# A minibinder against a Clostridioides difficile Bypass of forespore C domain protein

Target, from the C. difficile Bypass of forespore C C-terminal domain-containing protein: MSEVQSTGDTDTKVDPAKFNKYTLETEDEFIVLYKYDKEGKKELVEKTDISIGALPKKVQDEIKKGIILNSEDEAYTRLEEFGS

Starting design, a 93-residue minibinder: LREEIRRNIKHFKKGLRRVIEREDLTEEEVRRSIIKLIKFYAMLLTNAIRDYARRNGVSEEQTLNKIRLRIRILRTYARRYYKKYKILSRLRQ

Structure prediction before any mutation:
Amino acid sequence: MSEVQSTGDTDTKVDPAKFNKYTLETEDEFIVLYKYDKEGKKELVEKTDISIGALPKKVQDEIKKGIILNSEDEAYTRLEEFGS
Amino acid sequence: LREEIRRNIKHFKKGLRRVIEREDLTEEEVRRSIIKLIKFYAMLLTNAIRDYARRNGVSEEQTLNKIRLRIRILRTYARRYYKKYKILSRLRQ
Repeated sequence: MSEVQSTGDTDTKVDPAKFNKYTLETEDEFIVLYKYDKEGKKELVEKTDISIGALPKKVQDEIKKGIILNSEDEAYTRLEEFGS
Repeated sequence: LREEIRRNIKHFKKGLRRVIEREDLTEEEVRRSIIKLIKFYAMLLTNAIRDYARRNGVSEEQTLNKIRLRIRILRTYARRYYKKYKILSRLRQ
């Protein structure tokens, strides 16, 4: 997992595949939805109440790597699939 | 609560499917029917979540967060199904 230590967000270790994309990641054992801008700056969209601990191990590993999505609609569809 | 939410979202999606598969509705009637479905299931989910929160001492902030997520999910499926309707409408002429 990459750690971002940028001040001013000019140089980050963000995978270019995430640029201008939505991601589902984890924070504090919950699923979090982020949006990366075209420069790779991460913005919080929503902290959800869905715990990763209740999900199959394979799914947990996918979220820990970050699930990359093309739109907000895809993100909320995926979130519904993980649980309500 | 989790099973009740899952069941309501399932029923909501079935309702959306039935609306877009009808060939006797105008586009405006489809849109109005979808809005009615959103309002009805939003009410059901909100009531279920608030009842759970009262019984379990969930904070108002956490309760609103639970509700907001589910409303966003309902709207997401409504948008997806409306797009499907537009495709189906073109095929029917």

The site is acidic. A helical stretch of the target presents Asp73, Tyr76, Thr77 and Glu80, with Glu46 on a strand and Asp49 and Ser84 in loops. Binder helix 3 covers most of this surface, mixing nonpolar packing with salt bridges, while helix 1 reaches target Glu80 and Ser84. All structures and binding outcomes here are computed, not measured.

## Helix 3 and the loop before it

R70Q has a strongly negative predicted effect. In the starting design, binder Arg70 on helix 3 forms a salt bridge with target Asp49 and a hydrogen bond to the backbone of target Ser84. The variant cannot be placed reliably on the target. Glutamine is shorter and neutral, so it probably cannot replace that link.

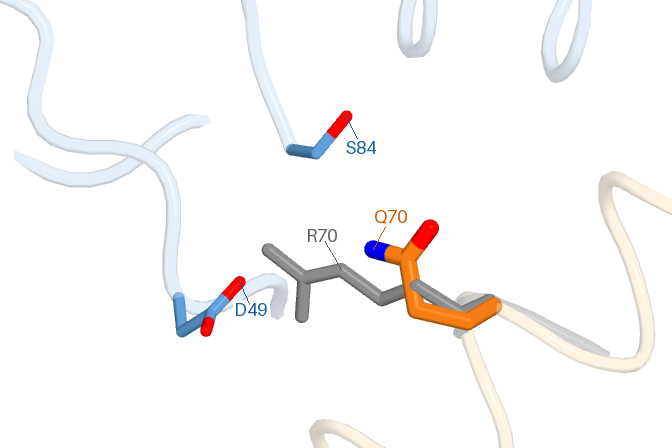
R70Q laid onto the earlier design's pose, with the old side chain gray, the new one orange, and target Asp49 and Ser84 blue. In every panel, a dashed line is a polar contact in that particular model; the discussion ignores those that don't recur across predictions.

With V58M, the predicted effect is neutral. Neither valine nor methionine at this binder loop position keeps a contact with the target. Elsewhere, binder Tyr77 stops resting against target Thr77, at no evident cost. The starting design remains the running best.

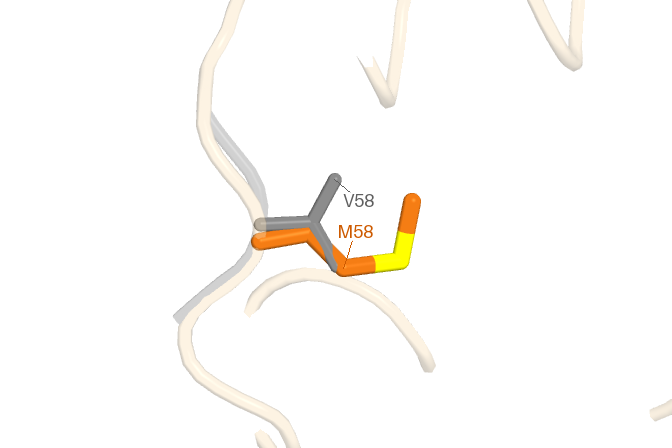
V58M, with no target residue near enough to draw.

R70D+R79Q is less likely to bind, by the model. The edits remove two helix 3 salt bridges, from Arg70 to target Asp49 and from Arg79 to target Asp73, and no dependable pose emerges. Aspartate may also repel target Asp49, though the contacts do not explain why this pair costs less than R70Q.

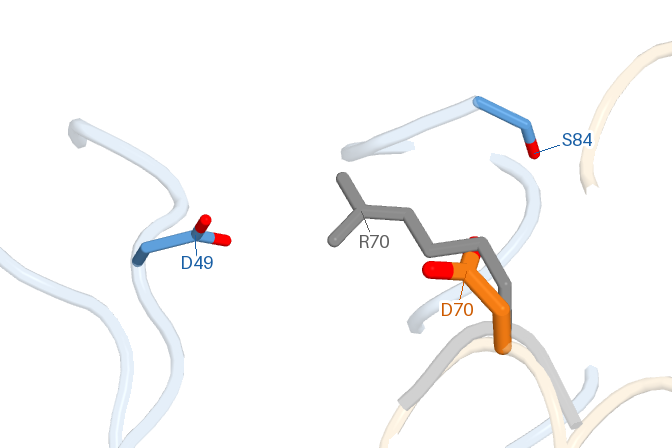
R70D beside target Asp49 and Ser84.

## The contact faces of helices 1 and 3

On helix 1, I5V+R6F makes binding far less likely, by the model. Binder Ile5 originally lies against target Ser84, which binder Arg6 only grazes. The variant's placement is uncertain. A shorter side chain at position 5 could weaken packing, and phenylalanine removes a positive charge near an acidic target, but the two effects cannot be separated.

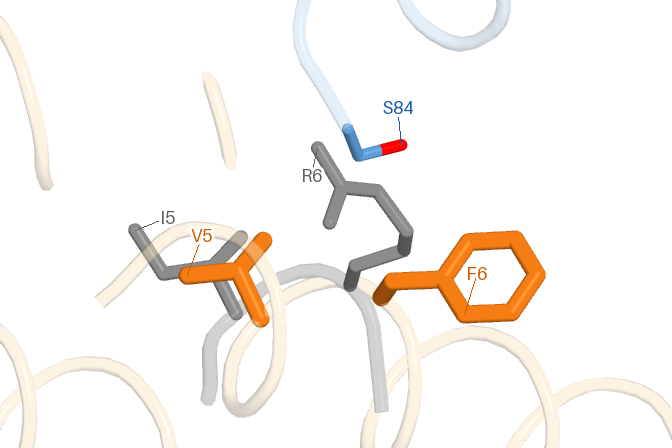
I5V+R6F with target Ser84.

The predicted effect of Y77F+R79W is negative. Binder Tyr77 sits against target Thr77 and Glu80 and hydrogen-bonds to the latter, while binder Arg79 pairs with target Asp73. Phenylalanine lacks the hydroxyl and tryptophan lacks the charge. Either loss could explain why the model finds no convincing arrangement for the complex.

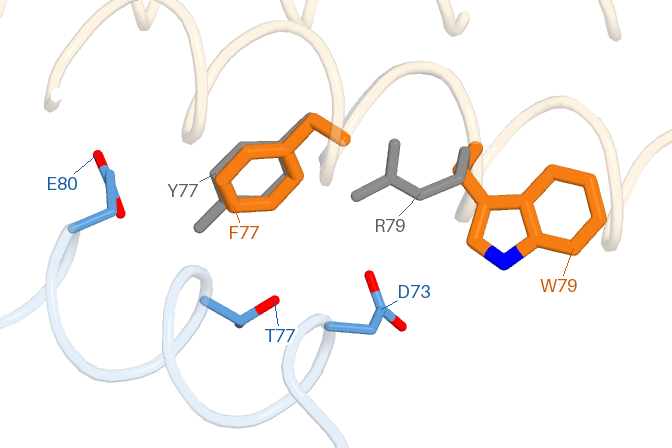
Y77F+R79W with target Asp73, Thr77 and Glu80.

R68I leaves the design less likely to bind, by the model. Neither side chain at this helix 3 position holds a steady contact with the target, yet the binder adopts a different pose. Direct contacts do not account for the result.

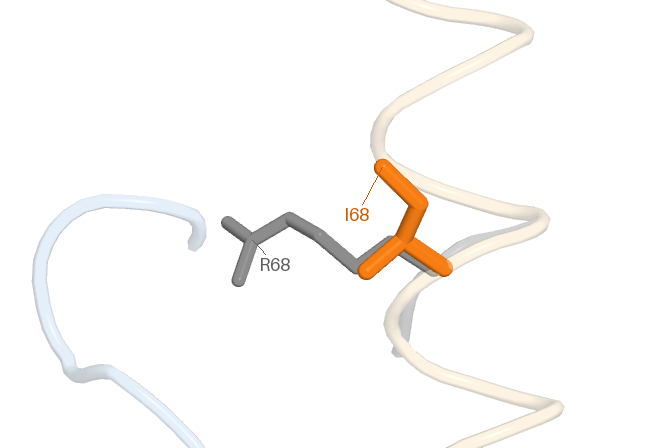
R68I, with the old binder laid onto the new pose and no target residue within drawing range.

For N65L+R68I+R80K, the predicted effect is negative. Of these helix 3 residues, only Arg80 starts with a stable contact, a hydrogen bond to target Thr77. The variant has no trustworthy pose. Since R68I is unfavorable alone, the other two edits need not be responsible.

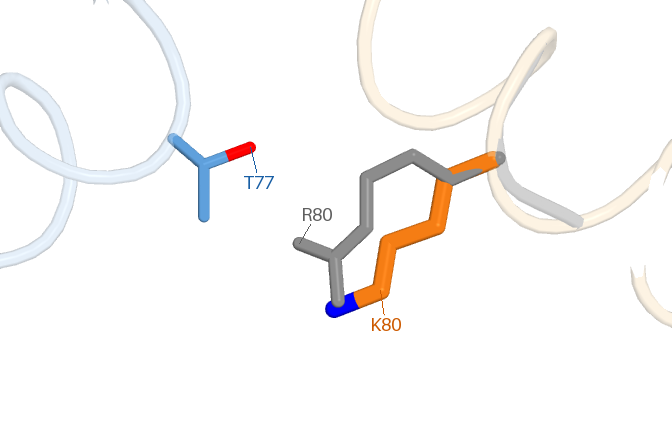
R80K and target Thr77, with the variant laid onto the earlier design's pose.

I5S+R6S+I9R is far less likely to bind, by the model. On helix 1, Ile5 and Ile9 originally press against target Ser84 and Glu80 respectively, with Arg6 at the margin. Arginine at position 9 could in principle pair with the glutamate, but the binder finds no settled position. Losing both nonpolar side chains is a plausible cause, although no edit is isolated.

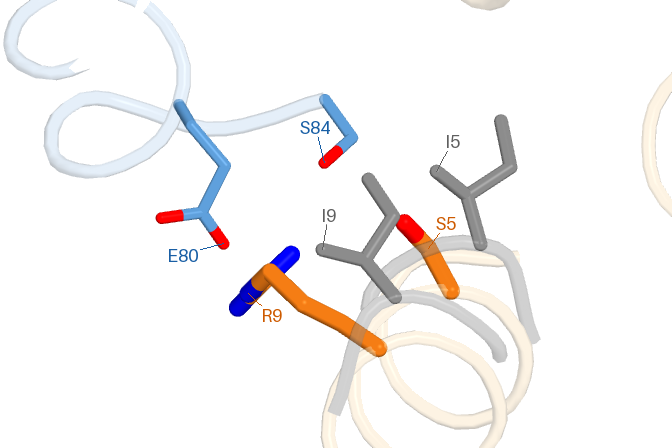
I5S and I9R laid onto the earlier design's pose, with target Glu80 and Ser84.

## Around the target helix and away from the contact face

I38T+R75L+R80K has a positive predicted effect and becomes the running best. Binder positions 38, on helix 2, and 75, on helix 3, have no lasting target contact before or after. Lys80 only brushes target Thr77, giving up the arginine's hydrogen bond. Binder Leu69 gains packing against target Thr48, while binder Tyr77 loses its packing against target Thr77. Helix 3 may be seated a little differently, but the contacts offer no clear explanation, and all three edits carry forward without individual credit.

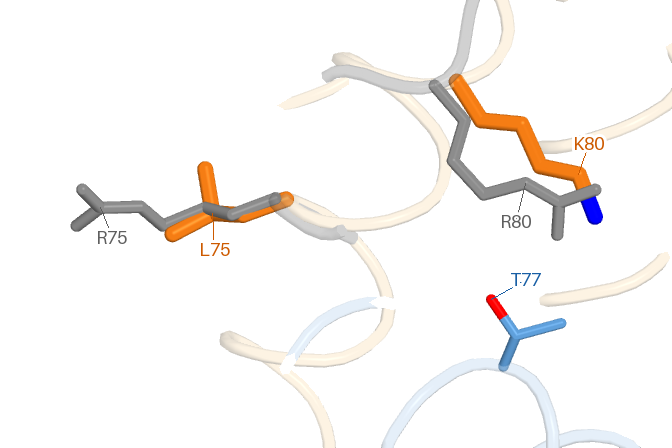
R75L and R80K, shown with target Thr77.

On this new background, V58M leaves predicted binding essentially unchanged. The binder's loop residue again makes no steady contact in either form, and the edit is not kept.

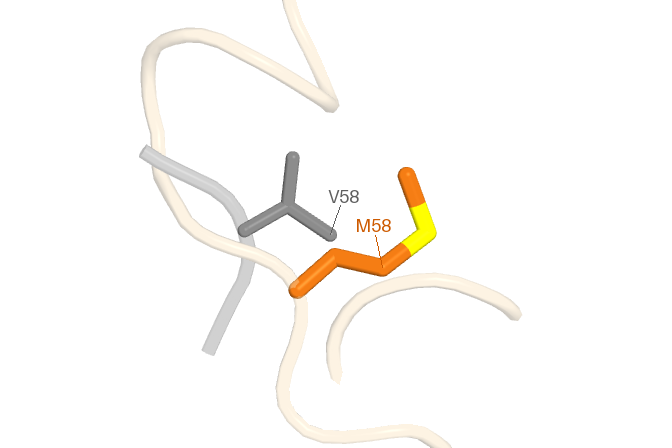
V58M, without any target residue close enough to appear.

The predicted effect of I9M is strongly negative. Methionine on helix 1 lies against target Glu80 just as isoleucine does, so the contacts alone do not explain the drop. The branched, less flexible isoleucine may fit this space better or support the binder's own fold.

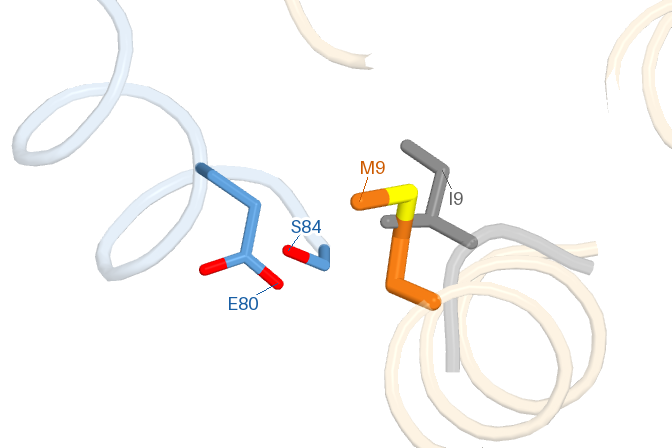
I9M with target Glu80 and Ser84.

By the model, K66N+T76V+R79Y is much less likely to bind. In the running best, binder Lys66 lies against target Asp49 and pairs with its charge, Thr76 touches target Asp73 and Tyr76, and Arg79 forms a salt bridge with target Asp73. No reliable complex is predicted after the edits. Valine is close to threonine in size, so the two lost charges are the likelier cause, though this is an inference.

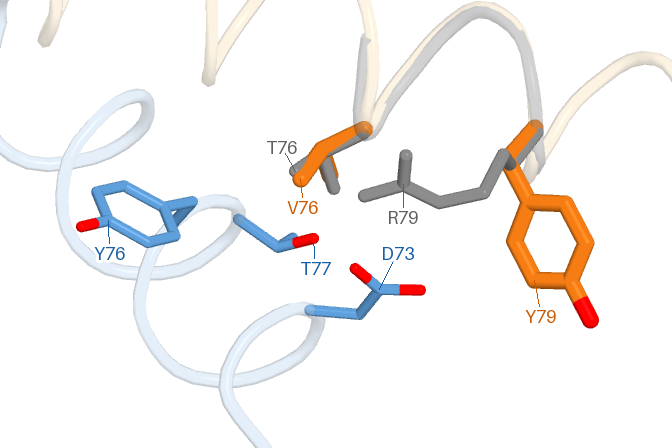
T76V and R79Y with target Asp73, Tyr76 and Thr77.

Y52A+T76A is more likely to bind, by the model, and both edits join the running best. Position 52 on helix 2 has no stable target contact with either side chain. Binder Ala76 keeps the threonine's contact with target Asp73 but not the one with target Tyr76.

Nearby, binder Arg68 gains a salt bridge to target Glu46, Tyr77 regains packing against target Thr77, and Arg79 adds packing against target Asp73. Binder Leu69 loses contact with target Ile50. The smaller alanine may let helix 3 settle closer, but a contribution from Y52A cannot be excluded.

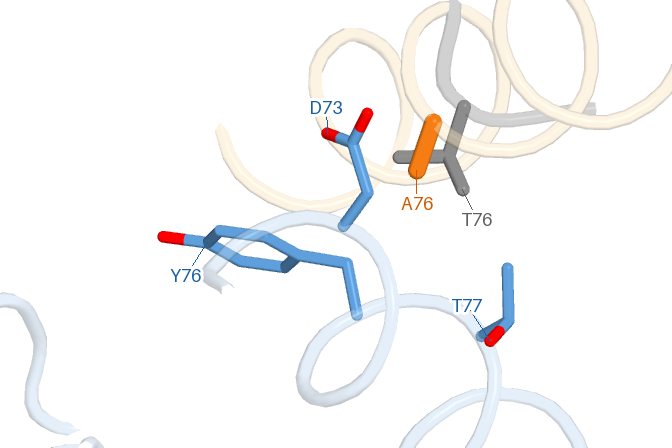
T76A with target Asp73, Tyr76 and Thr77.

## The middle of the helix 3 contact face

For I73M, the predicted effect is positive, and the variant becomes the running best. Binder Ile73 packs against target Tyr76 and Glu80, whereas Met73 keeps the glutamate and trades the tyrosine for target Leu79. Binder Leu69 also recovers its contact with target Ile50. The longer, flexible methionine appears to reach a nonpolar spot that isoleucine cannot.

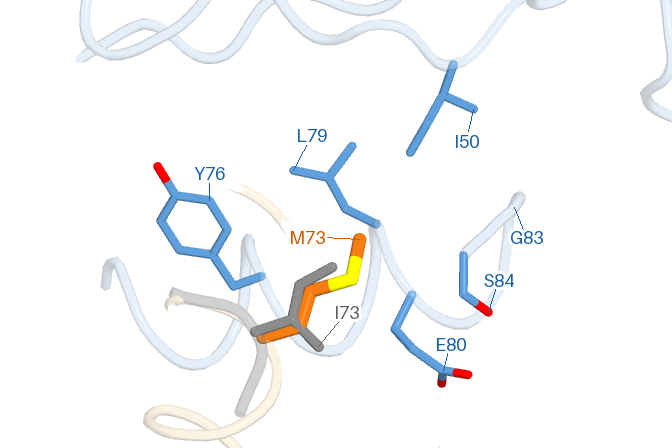
I73M among target Ile50, Tyr76, Leu79, Glu80, Gly83 and Ser84.

M73I+K80A has a large negative predicted effect. The restored isoleucine touches target Glu80 but misses Leu79, and the pose shifts. Neither lysine nor alanine at binder position 80 makes a steady contact. The result fits a benefit from methionine's reach, though losing a positive charge near an acidic surface could also matter.

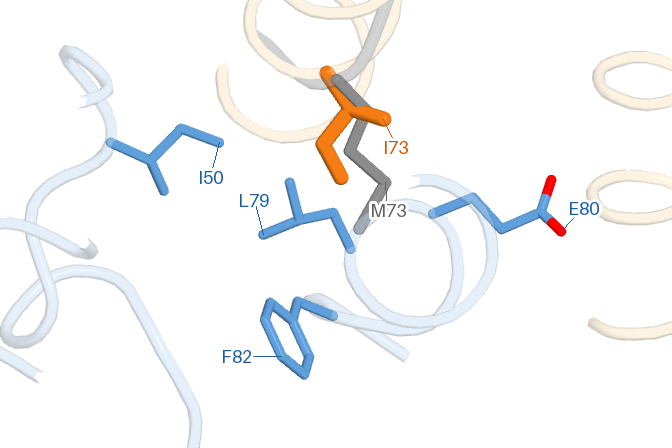
M73I with target Ile50, Leu79, Glu80 and Phe82, the old binder laid onto the new pose.

With R70N, the design is far less likely to bind, by the model. Binder Arg70's salt bridge to target Asp49 disappears, and Asn70 instead lies against target Gly83 and hydrogen-bonds to its backbone. In the shifted pose, binder Lys66 also leaves target Asp49 for that backbone, and binder Leu69 loses target Thr48 and Ile50. New packing of binder Met73 and Tyr77 against target Tyr76 does not compensate. Together with the glutamine and aspartate variants, this suggests that arginine's length and charge anchor the binder at the target's Asp49 loop.

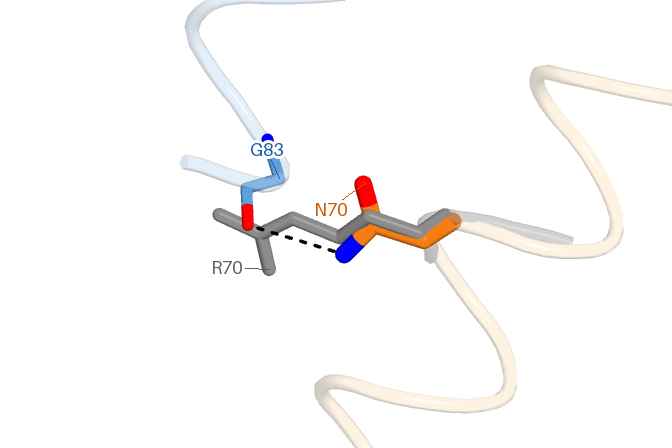
R70N with target Gly83, the old binder laid onto the new pose.

## The whole interface

The overall best carries I38T+Y52A+I73M+R75L+T76A+R80K. By the model, it is far more likely to bind than the starting design, and its interface is predicted with confidence.

Final design: LREEIRRNIKHFKKGLRRVIEREDLTEEEVRRSIIKLTKFYAMLLTNAIRDAARRNGVSEEQTLNKIRLRIRMLLAYARKYYKKYKILSRLRQ

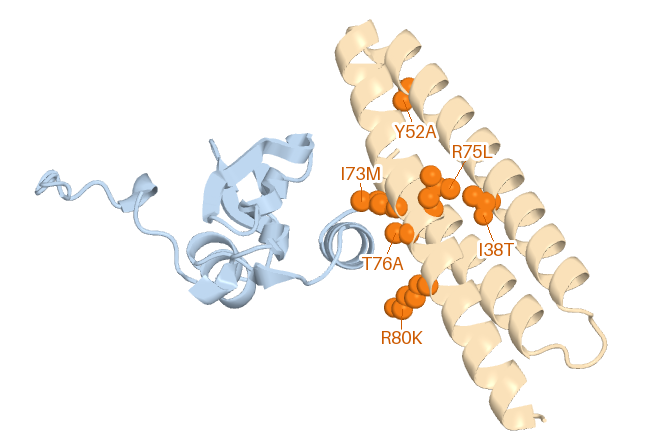
The whole final complex, with the target pale blue, the binder pale orange and side chains that differ from the start as orange spheres.

The predictions favor long, positively charged binder side chains opposite the target's acids: Lys13 at Glu80, Lys66 and Arg70 at Asp49, Arg72 at Glu46, and Arg79 at Asp73. The evidence is strongest for Arg70. Lys66 and Arg79 are changed only alongside other edits, and Lys13 and Arg72 are never varied.

Among these charges, the predictions favor well-fitted packing. On helix 1, Ile5 and Ile9 meet target Ser84 and Glu80. On helix 3, Leu69 covers target Thr48, Ile50 and Tyr76, Met73 reaches target Leu79, and Tyr77 both packs against and hydrogen-bonds to target Thr77 and Glu80. A small alanine at binder position 76 appears to suit the space beside target Asp73.

The predictions disfavor neutral or acidic replacements for binder Arg70, and combined edits that strip salt bridges or make the helix 1 contacts polar. They also argue against methionine at binder position 9 and isoleucine at 68, so neither a conservative swap nor a position without steady contacts should be assumed harmless.